# An antibody Fv against a Halolamina DUF4160 protein

The binder covers a face of β-strands and the loops beside them on a DUF4160 domain-containing protein from Halolamina. This surface mixes hydrophobic side chains with acidic and basic ones. Nothing here comes from a binding measurement: every structure and outcome is computed.

Target sequence: MATKQSQSDSRVGEFSINTQLHGHADGPEHVHVEISPVDRQTHMAIVAAGVDGRYSFDFRYTNGTVDVQKAYAEGMREPIDELPNWMDCVRERVENEMGA

Starting design: VH: DVQLQESGPSLVKPSQTLSLTCSVTGDSITSNVWSWIRKFPGNRLEYMGYVDYEGNTYYNPSLKSRISITRDTSKNQYYLDLNSVTTEDTATYYCANRYQLYWGQGTLVTVSA VL: DIVLTQSPATLSVTPGNSVSLSCRASQSVFNWFHWYQQKSHESPRLLIKYALIRASGIPSRFSGSGSGTDFTLSINSVETEDFGMYFCQQENDPPYTFGGGTKLEIK

The predicted pose of the binder on its target:
Amino acid sequence: MATKQSQSDSRVGEFSINTQLHGHADGPEHVHVEISPVDRQTHMAIVAAGVDGRYSFDFRYTNGTVDVQKAYAEGMREPIDELPNWMDCVRERVENEMGA
Amino acid sequence: DVQLQESGPSLVKPSQTLSLTCSVTGDSITSNVWSWIRKFPGNRLEYMGYVDYEGNTYYNPSLKSRISITRDTSKNQYYLDLNSVTTEDTATYYCANRYQLYWGQGTLVTVSA
Amino acid sequence: DIVLTQSPATLSVTPGNSVSLSCRASQSVFNWFHWYQQKSHESPRLLIKYALIRASGIPSRFSGSGSGTDFTLSINSVETEDFGMYFCQQENDPPYTFGGGTKLEIK
Repeated sequence: MATKQSQSDSRVGEFSINTQLHGHADGPEHVHVEISPVDRQTHMAIVAAGVDGRYSFDFRYTNGTVDVQKAYAEGMREPIDELPNWMDCVRERVENEMGA
Repeated sequence: DVQLQESGPSLVKPSQTLSLTCSVTGDSITSNVWSWIRKFPGNRLEYMGYVDYEGNTYYNPSLKSRISITRDTSKNQYYLDLNSVTTEDTATYYCANRYQLYWGQGTLVTVSA
Repeated sequence: DIVLTQSPATLSVTPGNSVSLSCRASQSVFNWFHWYQQKSHESPRLLIKYALIRASGIPSRFSGSGSGTDFTLSINSVETEDFGMYFCQQENDPPYTFGGGTKLEIK
């Protein structure tokens, strides 16, 4: 069960999610996500998936949609072209957190 | 609020095992990644390793054969064991978590004969 | 290992003036990069996470910039409580490493 935590100065939202309960049988069970503003238009999601590592993606939120601008995976030398498939449920949950 | 508190002996003799405990309150040990970090005299920081929420570990290769990080979920604690210490292991030892990047108070361990 | 080089080693400033502290990585760490403050006899306190994001409770006079290999911590209108050590850290490539620190002291 995800727990939402908000602090007054720097965070939009925070939650945990089990990707296997959202259609991703090979995905991580324990994913922690924190959403923070970077500037007026852009936010950053930090996604911690245990031994699967950490990911970040910068996104814009318009008309209920999360539009990913750049994404990184811990340990990679270049921005990643695609987020893992299980990240789909994370993005959907981020859209819900942003609309709240 | 999450609190991390290191405990253990402040003095250890060379060749012995340095054993420290990190007691965690305000968060479950199974809900984060828990690290040990040390600061040597002269302000050099070294990342030692971590244990994740599945109990898997990472160890800095410089410490590989000497370090063990374990946890006891019923006590909400995790531990550092560093074997075969020398005076070069004298440092302040910190526990820390990954998601909040919060550090404990630190405990000075002196290795001396 | 990724080497983080902080400069200057010591920075003397009169309270009220602004400063910038530099940290350079030997190879790209993207945004897996953090700034900490450590005062005497205290644990490190997180200031800026993921290069750009101010940690909760940190005054707005602190800001981070940069990505990749070149990172800057800026402090506008330094206050007396800001004097101490500042460390950078990377978490992109194990072993995770720290810079050697910048000492911020009163001029």

Residues are numbered sequentially along each chain, not by an antibody numbering scheme. Each step makes a change in the best design so far and is judged against that design.

## CDR-H2 and CDR-L1

Q: Does binding rise after heavy-chain Tyr53Leu?

A: Yes, it is predicted to rise, and the change is kept. In CDR-H2, tyrosine lies against target His30 and Gly50 and hydrogen-bonds to their backbone. Leucine retains only the Gly50 contact, and light-chain Tyr50 loses touch with target Met44. These losses do not explain the gain, though a smaller side chain may sit more easily here.

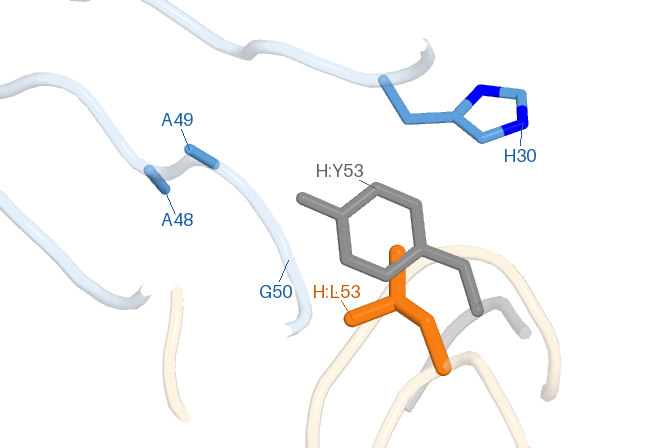
Heavy-chain Tyr53Leu near target His30 and Gly50, with the old side chain gray, the new one orange and target residues blue. In every panel, a dashed line is a polar contact in that particular model; only those that persist from model to model count as bonds in the text.

Q: How does light-chain Asn31Arg compare in affinity with the best design so far?

A: It outperforms that design in the prediction and is carried forward. Asparagine in CDR-L1 hydrogen-bonds to target Ser56. Arginine preserves that bond, lies along target Met44 and Tyr72, and forms a salt bridge with Asp58. Its long chain and positive tip seem well matched to hydrophobic surface beside an acid.

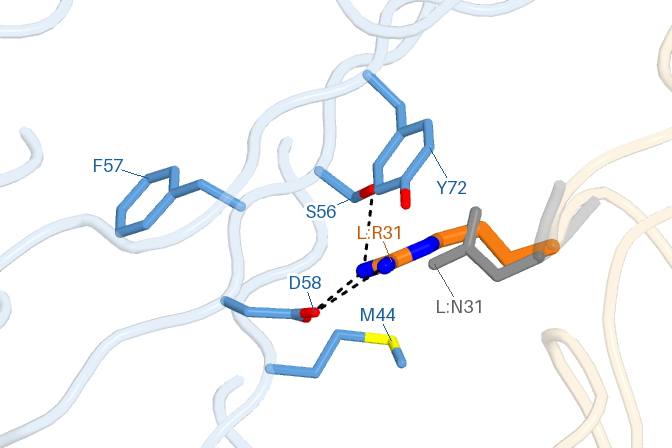
Light-chain Asn31Arg with target Met44, Ser56, Asp58 and Tyr72.

## The light-chain loops

Q: Would light-chain Ser56Gly hurt binding?

A: No, it likely has no real effect, and serine stays. This CDR-L2 residue touches target Asp9, whereas glycine makes no lasting contact. That peripheral touch appears dispensable.

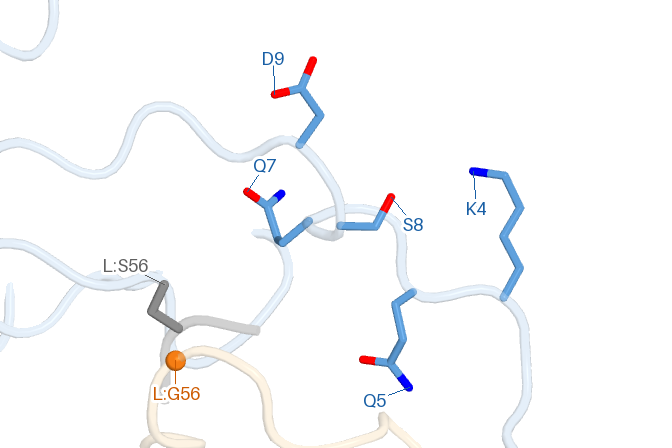
Light-chain Ser56Gly near target Gln7, Ser8 and Asp9.

Q: Does light-chain Phe30Tyr make the complex less stable?

A: No, predicted stability is about the same, so the change is set aside. Phenylalanine in CDR-L1 rests against target Tyr72, Arg77, Glu78 and Pro79. Of these, tyrosine keeps only Tyr72, and the binder shifts. Tyrosine gains a hydrogen bond to target Ser56 while light-chain Arg31 loses its own, so the exchange may simply cancel out.

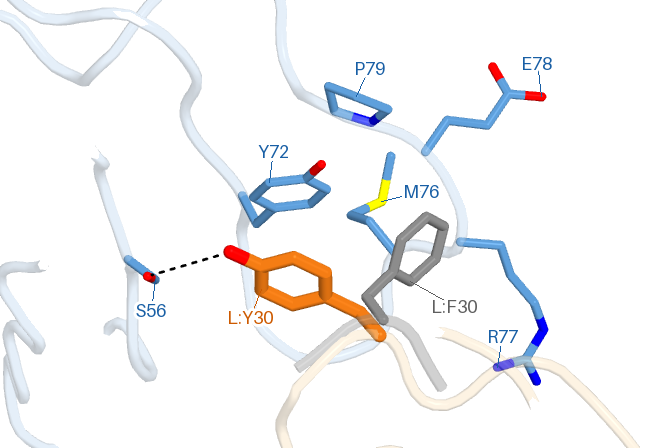
Light-chain Phe30Tyr with target Ser56, Tyr72, Arg77, Glu78 and Pro79.

Q: Is light-chain Trp32Asp a good idea or a bad one for binding?

A: A bad one: predicted binding drops sharply, and tryptophan stays. Its broad ring, also in CDR-L1, spans target Arg54, Tyr55, Tyr72, Ala73 and Glu74. With aspartate, the complex cannot be modelled reliably, so its contacts are unknown. A small acid probably cannot replace so much surface, especially near target Glu74.

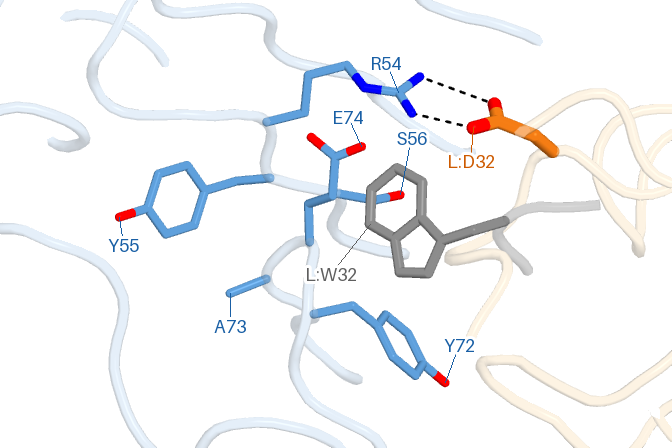
Light-chain Trp32Asp with target Arg54, Tyr55, Tyr72, Ala73 and Glu74.

Q: Does binding rise after light-chain Arg31Ile?

A: No, it is predicted to fall, and arginine stays. Isoleucine only grazes target Ile46 and Ser56, giving up the Asp58 salt bridge, the Ser56 hydrogen bond and the contacts with Met44 and Tyr72. Hydrophobic character seems insufficient without reach and a polar tip.

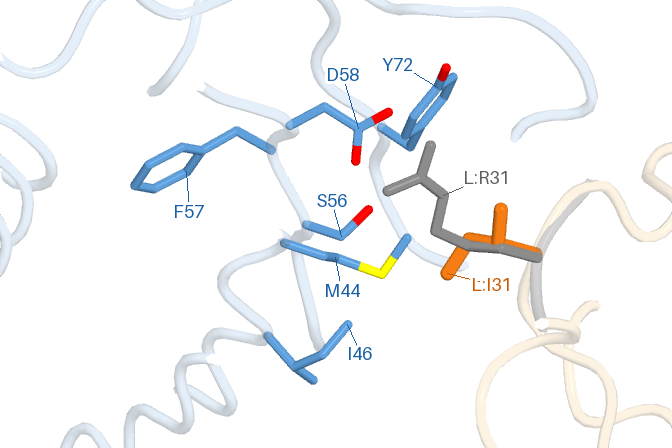
Light-chain Arg31Ile with target Met44, Ile46, Ser56, Asp58 and Tyr72.

## The heavy-chain loops

Q: How does the affinity of heavy-chain Leu101Phe compare with that of the best design so far?

A: The two match closely in the prediction, and leucine remains. It has no regular target contact from its place in CDR-H3, and phenylalanine merely brushes target Arg54. The ring is probably too far away to contribute.

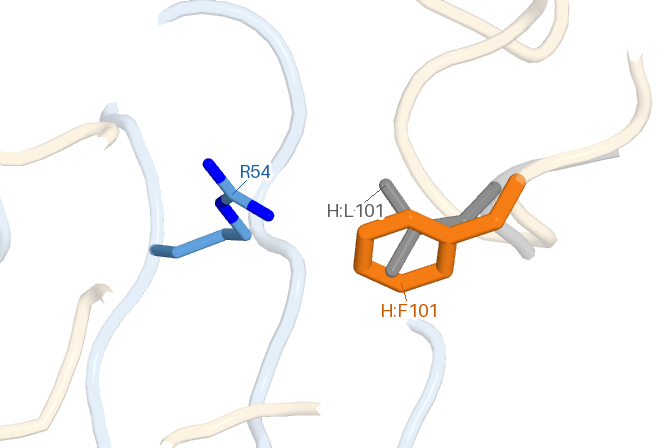
Heavy-chain Leu101Phe near target Arg54.

Q: Would heavy-chain Leu53His hurt binding?

A: Yes, it is predicted to hurt, and leucine stays. Histidine trades the contact with target Gly50 for one with His30, and the binder shifts. Heavy-chain Glu54 leaves target Val51 and approaches Glu29, a like charge. As with the original tyrosine, a ring may fit awkwardly here.

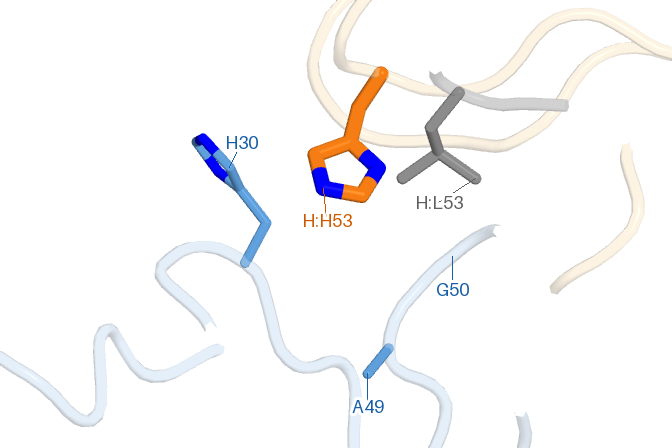
Heavy-chain Leu53His with target His30, Ala49 and Gly50.

## Around target Arg77 and His30

Q: Does light-chain Phe30Val make the complex less stable?

A: No, the modelled complex becomes more stable, and valine is adopted. It keeps phenylalanine's contacts with target Tyr72, Arg77 and Glu78, losing only Pro79. Meanwhile light-chain Gln27 settles against target Arg77, heavy-chain Leu53 against His30 and heavy-chain Tyr99 against His32. A compact side chain may let the binder seat better, though the Phe30Tyr variant gains the same heavy-chain contacts without benefit.

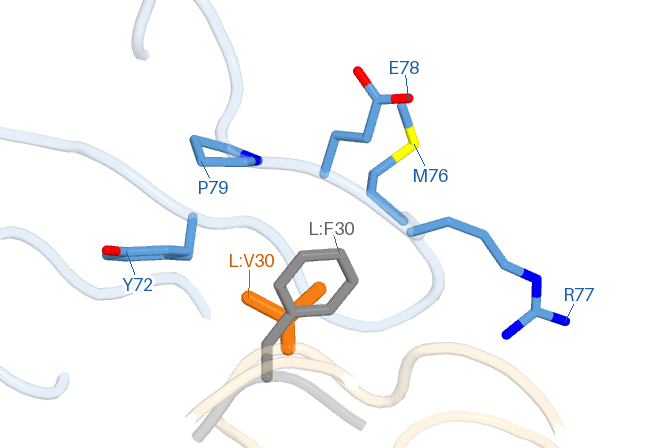
Light-chain Phe30Val with target Tyr72, Arg77, Glu78 and Pro79.

Q: Is light-chain Ser28Tyr a good or a bad idea?

A: A bad idea: predicted binding drops, so serine stays. This CDR-L1 serine touches target Arg77 and makes hydrogen bonds with it that involve the backbone of each. Tyrosine keeps the touch but not the bonds, and light-chain Trp32 loses target Tyr72. The bulky ring probably prevents the close approach those bonds need.

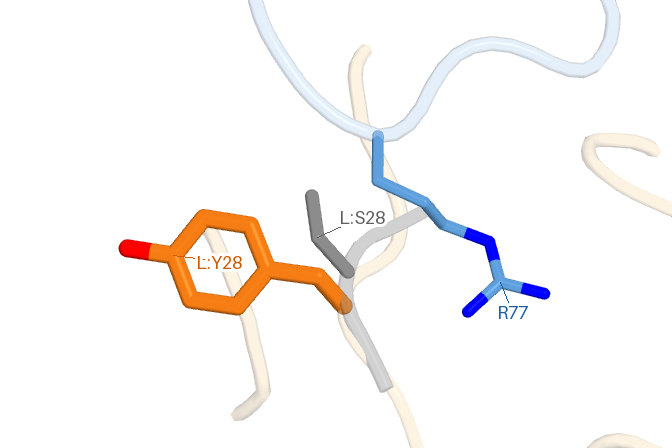
Light-chain Ser28Tyr beside target Arg77.

Q: Does binding rise after heavy-chain Ser31Arg?

A: No, it stays flat in the prediction, and the change is dropped. Serine in CDR-H1 only skims target His30, and arginine finds no stable partner. Light-chain Tyr96 also loses its hydrogen bond to target Glu74, at no evident cost. Length and charge seem to offer little with nothing to engage.

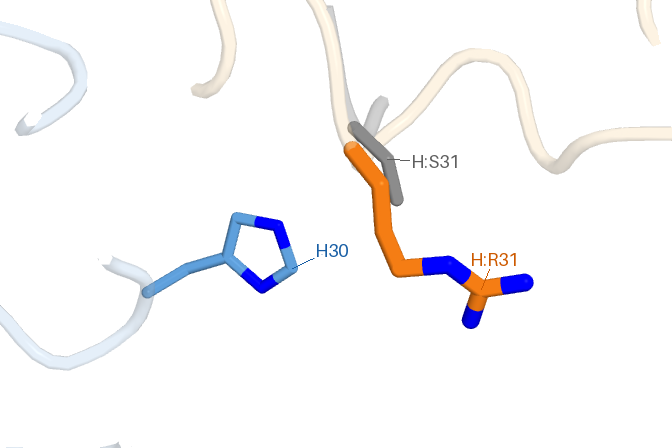
Heavy-chain Ser31Arg near target His30.

Q: How does light-chain Asp93Thr compare with the best design so far?

A: Its computed affinity is much the same, so aspartate remains. In CDR-L3, a salt bridge to target Arg77 becomes a hydrogen bond to the same residue. A neutral polar partner apparently serves this arginine about as well as an acid.

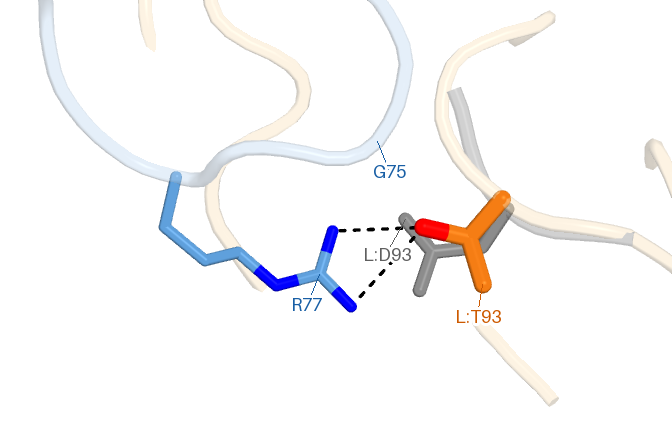
Light-chain Asp93Thr with target Gly75 and Arg77.

## Along the target's strands

Q: Would light-chain Arg31Ser hurt binding?

A: Yes, it is predicted to hurt badly, and arginine stays. Serine makes only faint contact with target Met44 and loses Ser56, Asp58 and Tyr72. Neighbouring light-chain Trp32 also loses target Tyr72 and its hydrogen bond to the Ala73 backbone. Arginine may therefore steady its neighbours besides making its own contacts.

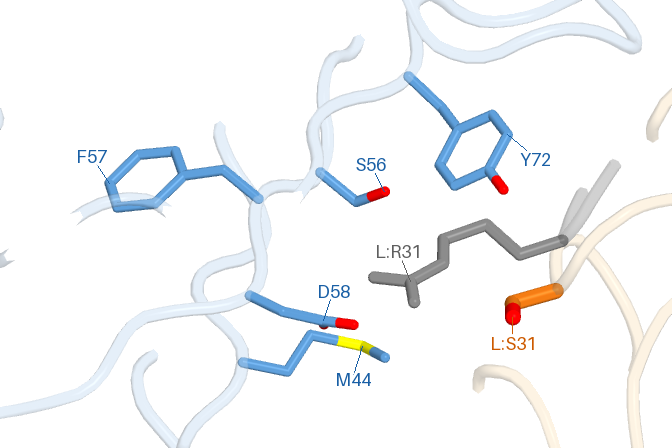
Light-chain Arg31Ser with target Met44, Ser56, Asp58 and Tyr72.

Q: Does heavy-chain Leu53Thr make the complex less stable?

A: No, predicted stability is about the same, and leucine is retained. Leucine now rests against target His30 and Gly50, while threonine just grazes Gly50 and Val51. Avoiding a ring here may matter more than making close contact.

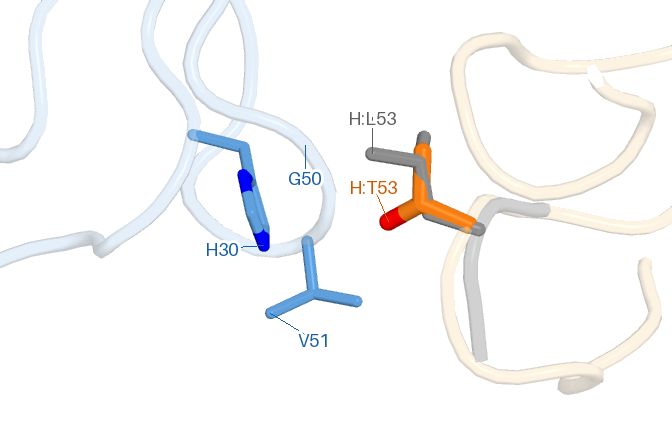
Heavy-chain Leu53Thr with target His30, Gly50 and Val51.

Q: Is heavy-chain Arg98Tyr good or bad for binding?

A: Neither, really: predicted binding holds steady, and arginine remains. In CDR-H3 it forms a salt bridge with target Glu74 but lies against the like-charged Arg54. Tyrosine still touches Arg54 and hydrogen-bonds to both. Relief from repulsion plausibly balances the lost salt bridge.

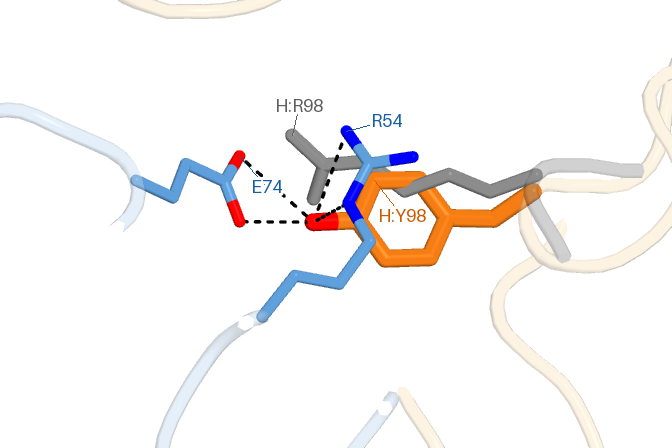
Heavy-chain Arg98Tyr with target Arg54 and Glu74.

Q: Does binding rise after light-chain Ile53Leu?

A: No, it is predicted to stay flat, and isoleucine stays. From CDR-L2, both side chains lie against target Ser36 and Met44. This patch seems to accept either aliphatic shape.

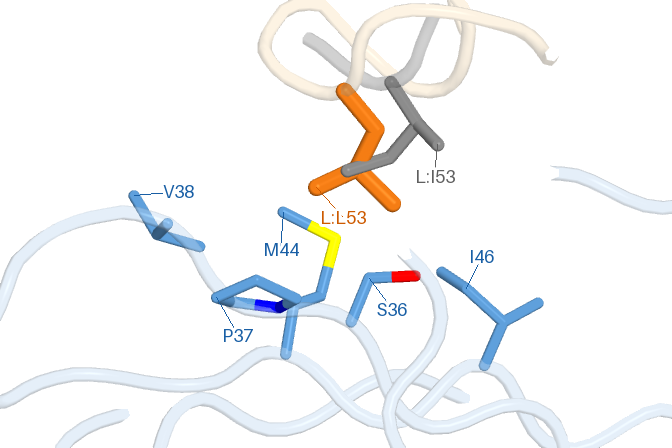
Light-chain Ile53Leu with target Ser36 and Met44.

Q: How does light-chain Tyr50Glu compare with the best design so far?

A: Its predicted affinity falls far short, and tyrosine stays. The CDR-L2 ring rests on target Ile46. Glutamate touches Ile46 and Met44 and even gains a salt bridge with Arg54, but the heavy chain loses contacts with target Gly50 and Val51. Placing a charge against hydrophobic side chains probably costs more than the bridge repays.

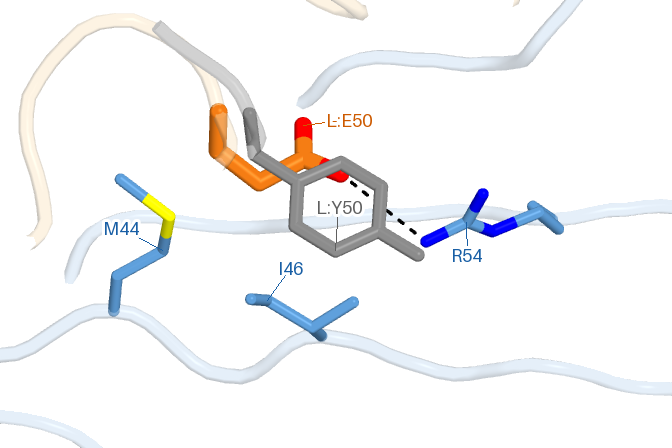
Light-chain Tyr50Glu with target Met44, Ile46 and Arg54.

## The resulting design

The best design overall carries heavy-chain Tyr53Leu with light-chain Asn31Arg and Phe30Val. It is predicted to bind far better than the starting design, and its interface is modelled with confidence.

Final design: VH: DVQLQESGPSLVKPSQTLSLTCSVTGDSITSNVWSWIRKFPGNRLEYMGYVDLEGNTYYNPSLKSRISITRDTSKNQYYLDLNSVTTEDTATYYCANRYQLYWGQGTLVTVSA VL: DIVLTQSPATLSVTPGNSVSLSCRASQSVVRWFHWYQQKSHESPRLLIKYALIRASGIPSRFSGSGSGTDFTLSINSVETEDFGMYFCQQENDPPYTFGGGTKLEIK

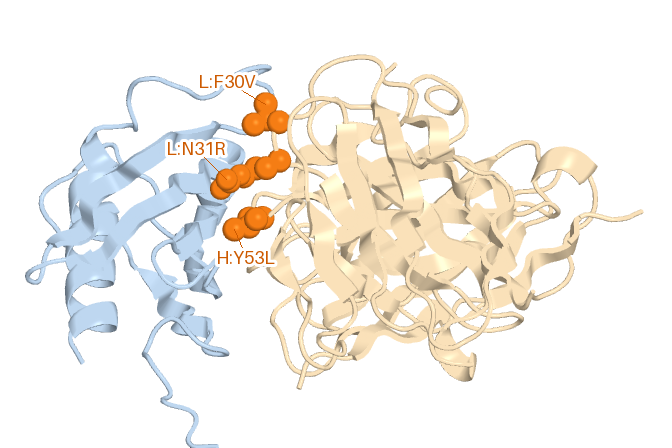
The final complex, with the target pale blue, the binder pale orange and side chains that differ from the start shown as orange spheres.

## What this target wants from a binder

The predictions place the heart of the interface on the light chain. They favor a long, positive side chain at position 31, reaching past target Met44 and Tyr72 to Asp58. They also favor a broad aromatic at 32, between target Arg54 and Glu74, and tyrosine at 50 over target Ile46. Beside the target's Arg77 loop, compact residues do best: hydrophobic valine at light-chain 30 and hydrogen-bonding serine at 28. At heavy-chain 53, near target Gly50, leucine or threonine is favored.

There is predicted latitude at light-chain 53, 56 and 93 and heavy-chain 31, 98 and 101, though few alternatives are tested. The changes to avoid are acids at light-chain 32 or 50, shorter side chains at light-chain 31, and rings at light-chain 28 or heavy-chain 53. In these models, a new salt bridge helps when the surrounding surface suits the rest of the side chain.